Target, a class I SAM-dependent methyltransferase from Actinomycetes: MGDHRSVEDLHAPPALNHPPASFELIMLFAVLTCVPSDTAQRELTAELHRLLAPGGVLYVSDLMLQTDDHHKDRYHRSPAGTPYGVFTTTDGAVCRHHDREHLRGLLADFDLTAERRLEVPTMNGSRATAVQLLAHRR

Starting binder, a 118-residue nanobody: QVKLEESGGGLVQAGGSLRLSCAASGRTFGILEMGWFRQTPGKERELVAAIELFDGDTHYADSVKGRFTISRDNAKSTVYLQMNSLKPEDTAVYYCAAETIVDWSLYWGPGTQVTVSS

Here is the predicted structure of the unmutated complex.
Amino acid sequence: MGDHRSVEDLHAPPALNHPPASFELIMLFAVLTCVPSDTAQRELTAELHRLLAPGGVLYVSDLMLQTDDHHKDRYHRSPAGTPYGVFTTTDGAVCRHHDREHLRGLLADFDLTAERRLEVPTMNGSRATAVQLLAHRR
Amino acid sequence: QVKLEESGGGLVQAGGSLRLSCAASGRTFGILEMGWFRQTPGKERELVAAIELFDGDTHYADSVKGRFTISRDNAKSTVYLQMNSLKPEDTAVYYCAAETIVDWSLYWGPGTQVTVSS
């Protein structure tokens, strides 16, 4: 996962310093939760779109908004004016969980061809809601 | 994929303290949760403490609440277990575990022995 500090950590796309259409597949595992800013998310997806070949695949696997009372309380404690789903961890990192509508809007320049919602177990026997998305560059 | 290495185990007198460390290496960017389990001979592994890496939430077994603290250093992909007020019944092999979003697998370290003498 790496550092949850700021958008610039995910801008470490110096590892993405490649010509346009360099990749046929890009995978994001828990990346969007570490990029709470709408602007930074849009910059990221625009860069991913540039790096993918036409017909290339973007695979996203991430946590969604959780509906239990504990998570709802965390989301509501975020400062006024922040998007719902943004929260601060106990060690001060700022994170974000997303609903389906946000993710579809963020990927509007792609053809979203598959979406799967799943419940994943946690170590204490609870479950978290996650999503897997496949999107194709037009 | 993910490799876990524990350290910090050993022999300690009852009432004493130990601090375990677990460093994750390899493809650590998909880890959702890390934690510590322990096992005594003839028994199944039991959860001791866990920390969710995106939420920062912690969970503890009832038998260790108030005595053990799990914490993380995300920059180093490392979790720690501070074990205070140790009791002989805390004697066990302690295993670090990580769960990833990549393959929904639970990865395990090789374990470190903690022995608490009376």
């Amino acid at each position: 996962m790496g550092d949850h500090r700021s958008v610039e950590d995910l801008h470490a796309p110096p590892a993405l310093n490649h010509p346009p259409a360099s990749f046929e597949l890009i995978m994001l595992f828990a990346v969007l939760t570490c990029v709470p800013s709408d602007t930074a998310q849009r910059e990221l997806t625009a860069e991913l779109h540039r790096l993918l070949a036409p017909g290339g695949v973007l695979y996203v696997s991430d946590l969604m908004l959780q509906t239990d009372d504990h998570h709802k309380d965390r989301y509501h404690r975020s400062p006024a004016g922040t998007p719902y789903g943004v929260f601060t961890t106990t060690d001060g990192a700022v994170c974000r969980h997303h609903d389906r509508e946000h993710l579809r809007g963020l990927l509007a320049d792609f053809d979203l061809t598959a979406e799967r919602r799943l419940e994943v177990p946690t170590m204490n026997g609870s479950r978290a809601t996650a999503v897997q998305l496949l999107a194709h560059r037009r | 994929q993910v490799k876990l290495e524990e350290s910090g185990g050993g022999l300690v007198q009852a009432g004493g303290s130990l601090r375990l460390s677990c460093a994750a290496s390899g493809r650590t960017f998909g880890i959702l949760e890390m934690g510590w389990f322990r096992q005594t001979p003839g028994k199944e592994r039991e959860l001791v403490a866990a920390i969710e890496l995106f939420d920062g939430d912690t969970h503890y077994a009832d038998s260790v609440k108030g005595r053990f603290t799990i914490s993380r250093d995300n920059a180093k992909s490392t979790v720690y277990l501070q074990m205070n007020s140790l009791k002989p019944e805390d004697t066990a092999v302690y295993y670090c575990a990580a769960e990833t979003i990549v393959d929904w697998s639970l990865y395990w370290g090789p374990g470190t022995q903690v022995t608490v003498s009376s």

The starting nanobody spread across a mixed surface. Its CDR3 lay against target F29, S61, D62, L118, V120 and A130, while CDR2 reached a polar patch at target H70, H71 and R74. Framework and loop residues together surrounded target M123. Numbering is sequential along each chain and follows no antibody scheme. All structures and binding outcomes here were computed, and none has been measured.

The first mutant carried E99→K in CDR3, where the glutamate had only grazed target P121, T122 and M123. The call was that predicted binding went up relative to the start, and the edit was kept. K99 formed a hydrogen bond to the backbone of target P121, probably because its long side chain can donate to a carbonyl, which a carboxylate cannot.

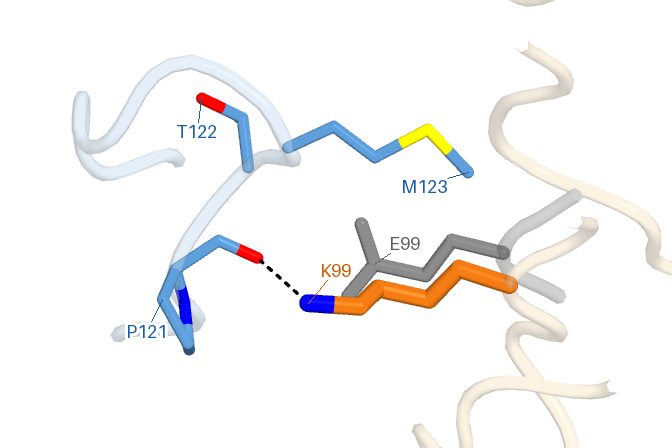
E99→K is shown with target P121, T122 and M123, with the old side chain gray, the new one orange and target residues blue. Only one of the repeated predictions is pictured each time, with dashes for its possible hydrogen bonds; the text goes by what most predictions agree on, which may be fewer bonds.

Next came E33→L/A98→I/I101→F. E33 in CDR1 had rested on target T122 and M123 and hydrogen-bonded to the M123 backbone. In CDR3, A98 had brushed target M123, and I101 had packed against target F29, S61 and D62. After these edits, the binder was predicted to hold the target far more loosely than the best design so far, and they were dropped. No reliable pose emerged; the missing carboxylate or the added bulk could have been responsible.

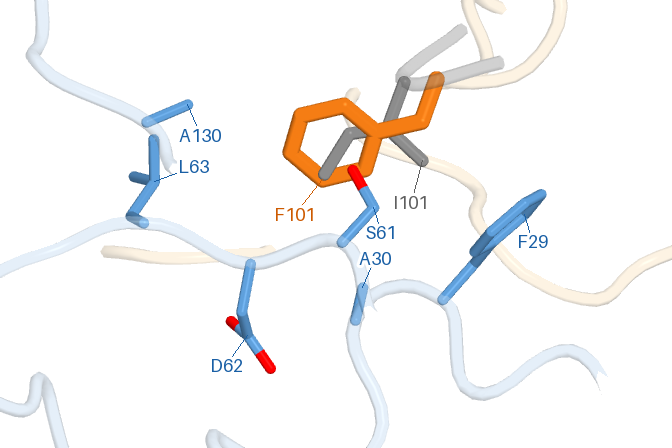
I101→F is shown among target F29, A30, S61, D62, L63 and A130.

G35→I replaced a CDR1 glycine that lay just within reach of target M123. Once it was made, the modelled interaction was severely undermined, and glycine stayed. The complex could not be placed with confidence. A branched side chain may have filled space that the target methionine needed.

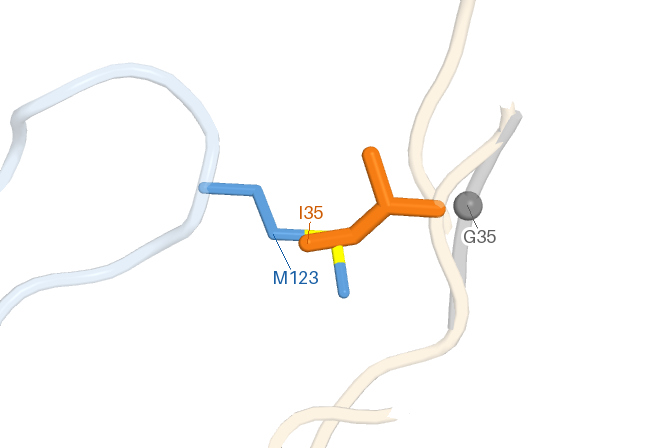
G35→I is laid onto the earlier pose beside target M123.

E33→R reversed the charge of the residue that lay against target T122 and bonded to the M123 backbone. Compared with the best design so far, it was predicted to reduce affinity greatly and was discarded. There was no dependable pose, but arginine presumably could not stand in for glutamate as a hydrogen-bond acceptor.

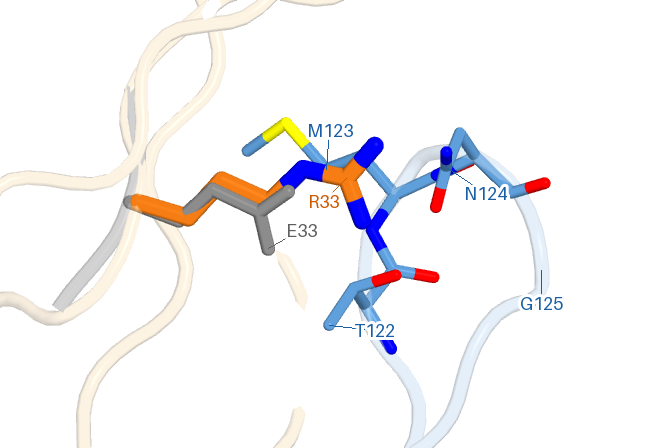
E33→R is laid onto the earlier pose near target T122, M123, N124 and G125.

G35→S/F54→W/K99→V altered the glycine beside target M123, a CDR2 ring resting on target L63, and the lysine bonded to target P121. This mutant was judged a much worse binder in the prediction and was set aside. Its pose was uncertain. Crowding at 35 or 54 and the removal of the lysine's donor group were all plausible causes.

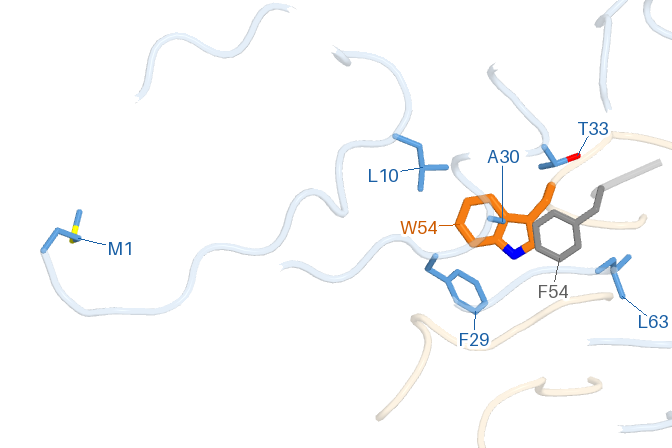
F54→W is shown with target M1, L10, F29, A30, T33 and L63.

E33→P/E52→M/A98→V replaced the glutamate bonded to target M123, along with E52 in CDR2 and A98, which skimmed target T122 and M123 respectively. For predicted binding, the combination was highly detrimental, and it was not kept. No trustworthy pose was available. Proline lacks the carboxylate and constrains the backbone, but its share of the loss could not be separated.

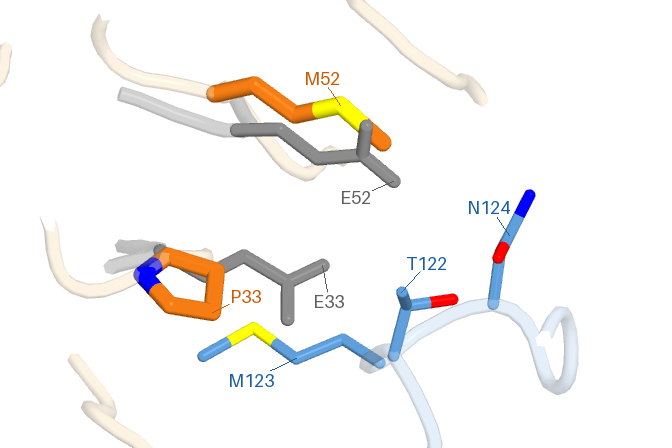
E33→P/E52→M is laid onto the earlier pose with target T122, M123 and N124.

E33→D shortened the acid that touched target T122 and M123. Predicted binding came out flat, so the best design so far kept glutamate. D33 retained the backbone hydrogen bond and packing at target M123, though not the packing at T122. Binder F54 and A97 gained contact with target T122 and M123 respectively, while binder W104 lost target A130. The carboxylate appeared to matter more than the length of the chain carrying it.

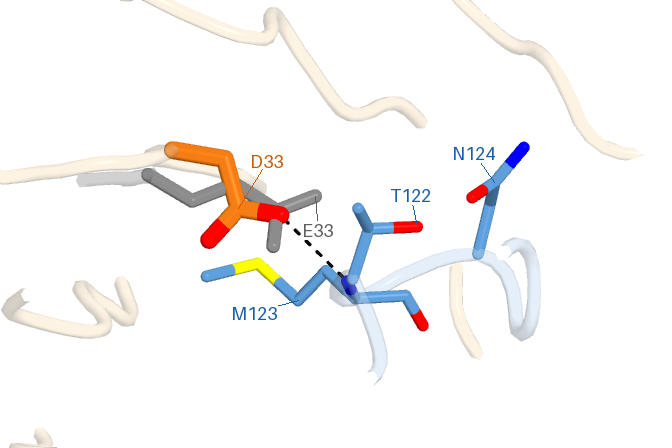
E33→D is shown next to target T122, M123 and N124.

D55→G/G56→A/I101→G spanned CDR2 and CDR3. D55 had hydrogen-bonded to target H71, made a backbone hydrogen bond with R74 and leaned on F87. G56 had grazed target T89 and T90, and I101 had covered target F29, S61 and D62. After the edits, the binder was expected to hold on more loosely, and they were dropped. G55 kept only faint contacts, A56 met target T89, and G101 made backbone hydrogen bonds with target S61 and Q132. These gains probably did not repay the removal of two interface side chains.

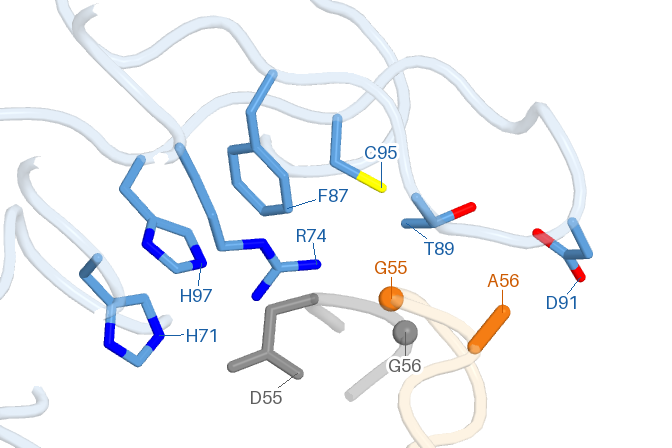
D55→G/G56→A is shown with target H71, R74, F87, T89, D91, C95 and H97.

G35→R put a long, positive side chain where glycine had lightly touched target M123. With it in place, the predicted interaction was greatly weakened, and the edit was rejected. No firm pose resulted. As with isoleucine, a lack of room was the likely reason.

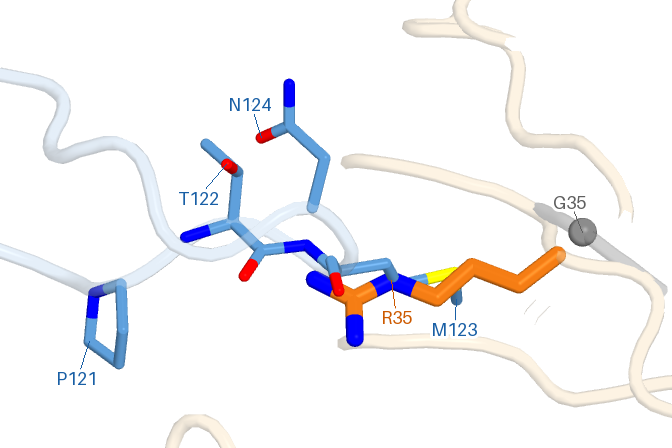
G35→R is laid onto the earlier pose near target P121, T122, M123 and N124.

G35→D tried a short, negative side chain at the same spot beside target M123. Against the best design so far, it was predicted to cut affinity sharply, and glycine stayed. The pose was again unreliable. Hydrophobic, positive and negative replacements had each failed alone, as had serine in combination, suggesting a limit on size whatever the chemistry.

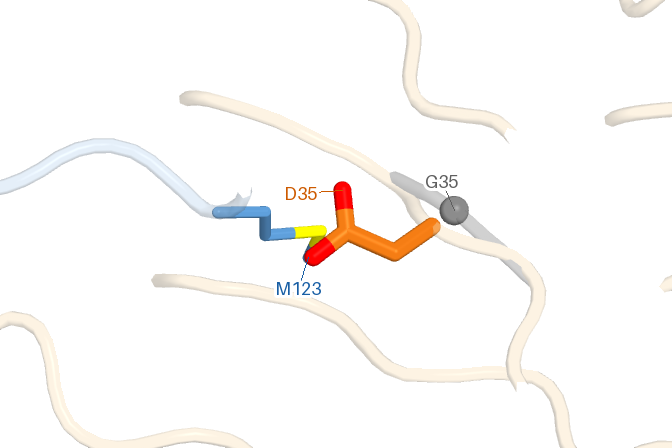
G35→D is laid onto the earlier pose beside target M123.

V102→L enlarged a CDR3 residue that sat against target F29. The prediction marked it as probably a neutral change, and valine was retained. Leucine lay on the same ring, so its extra carbon apparently found nothing useful to cover.

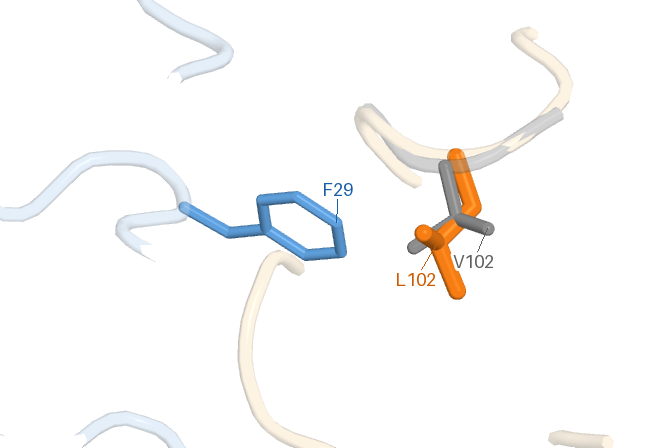
V102→L is shown against target F29.

G30→S/D55→E/W104→F touched all three loops. G30 had brushed target F29, D55 had engaged target H71, R74 and F87, and W104 had covered target L118, V120 and A130. For predicted binding the set was beneficial, and it became the best design so far. S30 had no steady contact, E55 kept the aspartate's contacts and added a salt bridge to target R74, and F104 covered the same hydrophobic strand residues. Binder F54 shifted from target L63 to C34, binder I101 picked up L63, and binder V102 gained a backbone hydrogen bond with target Q132. The longer acid or the smaller ring may have improved the fit, but neither was tested alone.

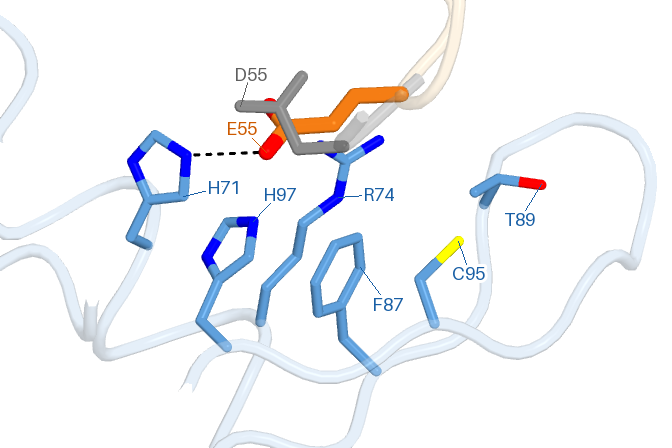
D55→E is shown with target H71, R74, F87, T89, C95 and H97.

E55→D/I101→L/V102→L shortened the acid facing target H71 and R74 and reshaped two residues lying on target F29. The call was that computed binding went down, so none was kept. D55 had a salt bridge to target R74 but lost the hydrogen bonds with H71 and R74. L101 traded target L63 for A30 and added a backbone bond with Q132, while L102 also reached target Y59. Since V102→L had been neutral earlier, the lost bonds at 55 were a plausible but unproven cause.

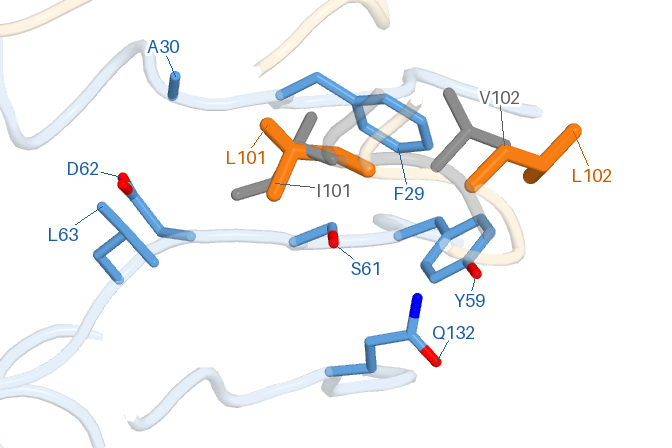
I101→L/V102→L is shown among target F29, A30, Y59, S61, D62, L63 and Q132.

F104→Y added a hydroxyl to the ring lying on target L118, V120 and A130. After this edit, the modelled grip was looser than in the best design so far, and phenylalanine stayed. Y104 kept the packing and gained a hydrogen bond to target S61. Burying a hydroxyl in this largely nonpolar spot may have cost more than the bond returned.

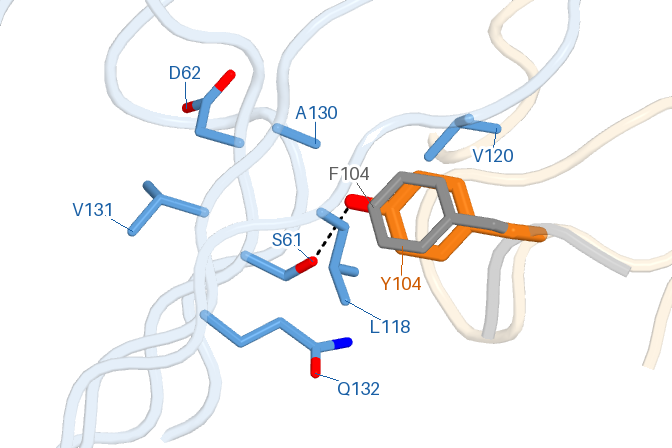
F104→Y is shown with target S61, D62, L118, V120, A130, V131 and Q132.

D57→L replaced a CDR2 acid that had hydrogen-bonded to target H70 and formed a salt bridge with target R74. Once it was made, the predicted interaction was badly undermined, and aspartate was retained. L57 merely rested on target H70, and binder I101 shifted from target L63 to A30. Leucine can make neither polar interaction, which likely explained the loss.

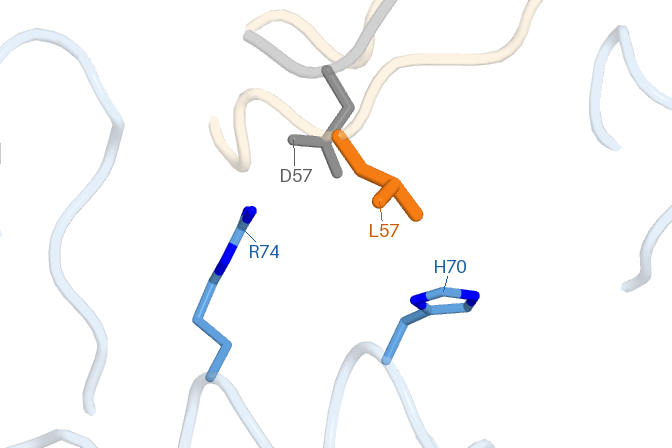
D57→L is shown facing target H70 and R74.

F29→D changed the binder's own F29, in CDR1, which by then lay against target D9 and H11. Compared with the best design so far, it was predicted to enhance affinity and was carried forward. D29 stayed against target H11 and hydrogen-bonded to it, while binder R27 gained contact with target F29. A polar partner probably suited the histidine better, despite the nearby negative charge of target D9.

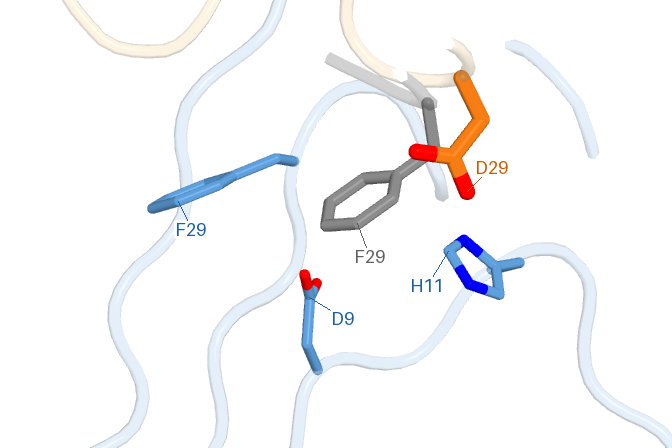
Binder F29→D is shown with target D9, H11 and F29.

In E52→M/G56→Y/I101→L, the old glutamate had no steady contact, the glycine had grazed target T90, and the isoleucine had covered target F29, A30, S61 and D62, with a backbone bond to S61. The prediction marked this mutant as a better binder, and all three edits were kept. M52 brushed target L63 and T122, Y56 lay against target D91, and L101 kept the old contacts and added a backbone bond with target Q132. Among other shifts, binder E55 left target H71 for H97. Removing an unpaired charge or adding the ring could have helped, but no edit was isolated, and I101→L had also appeared in a losing mutant.

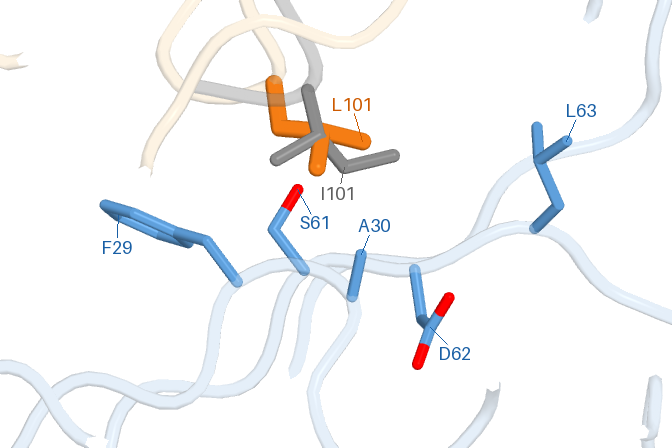
I101→L is shown with target F29, A30, S61, D62 and L63.

That mutant was the overall best, with far better predicted binding than the start. It carried F29→D/G30→S/E52→M/D55→E/G56→Y/E99→K/I101→L/W104→F.

Final design: QVKLEESGGGLVQAGGSLRLSCAASGRTDSILEMGWFRQTPGKERELVAAIMLFEYDTHYADSVKGRFTISRDNAKSTVYLQMNSLKPEDTAVYYCAAKTLVDFSLYWGPGTQVTVSS

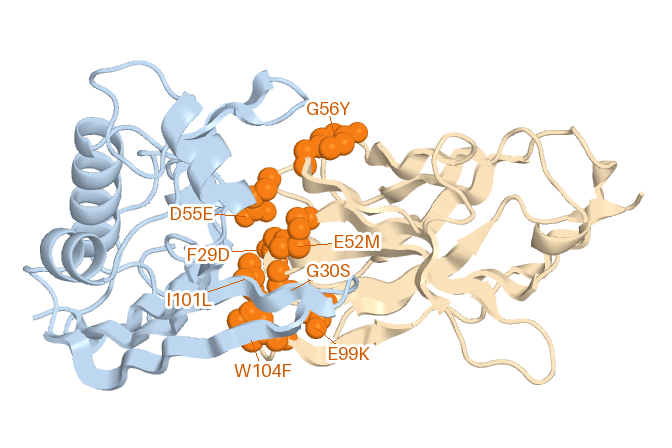
The final complex is shown with the target pale blue, the binder pale orange and the side chains that differ from the start as orange spheres.

The predictions favored a binder that enclosed target M123 with F37, L47 and A50 and kept glycine at 35. Along the neighbouring target backbone, they favored an acid of either length at binder position 33 and lysine over glutamate at 99. At the polar patch, binder D57 was the best-supported requirement, pairing with target H70 and R74. Binder E55 and Y56 belonged to winning combinations only, and binder R72 paired with target D91 in both the starting and final designs.

In CDR3, the predictions favored aliphatic residues at 101 and 102 against target F29, and a nonpolar ring at 104 against target L118, V120 and A130. Beside target H11, aspartate was preferred to phenylalanine at binder position 29. The changes to avoid, on this computed evidence, were adding a side chain at 35, removing the acid at 33 or 57, and putting a hydroxyl on the ring at 104.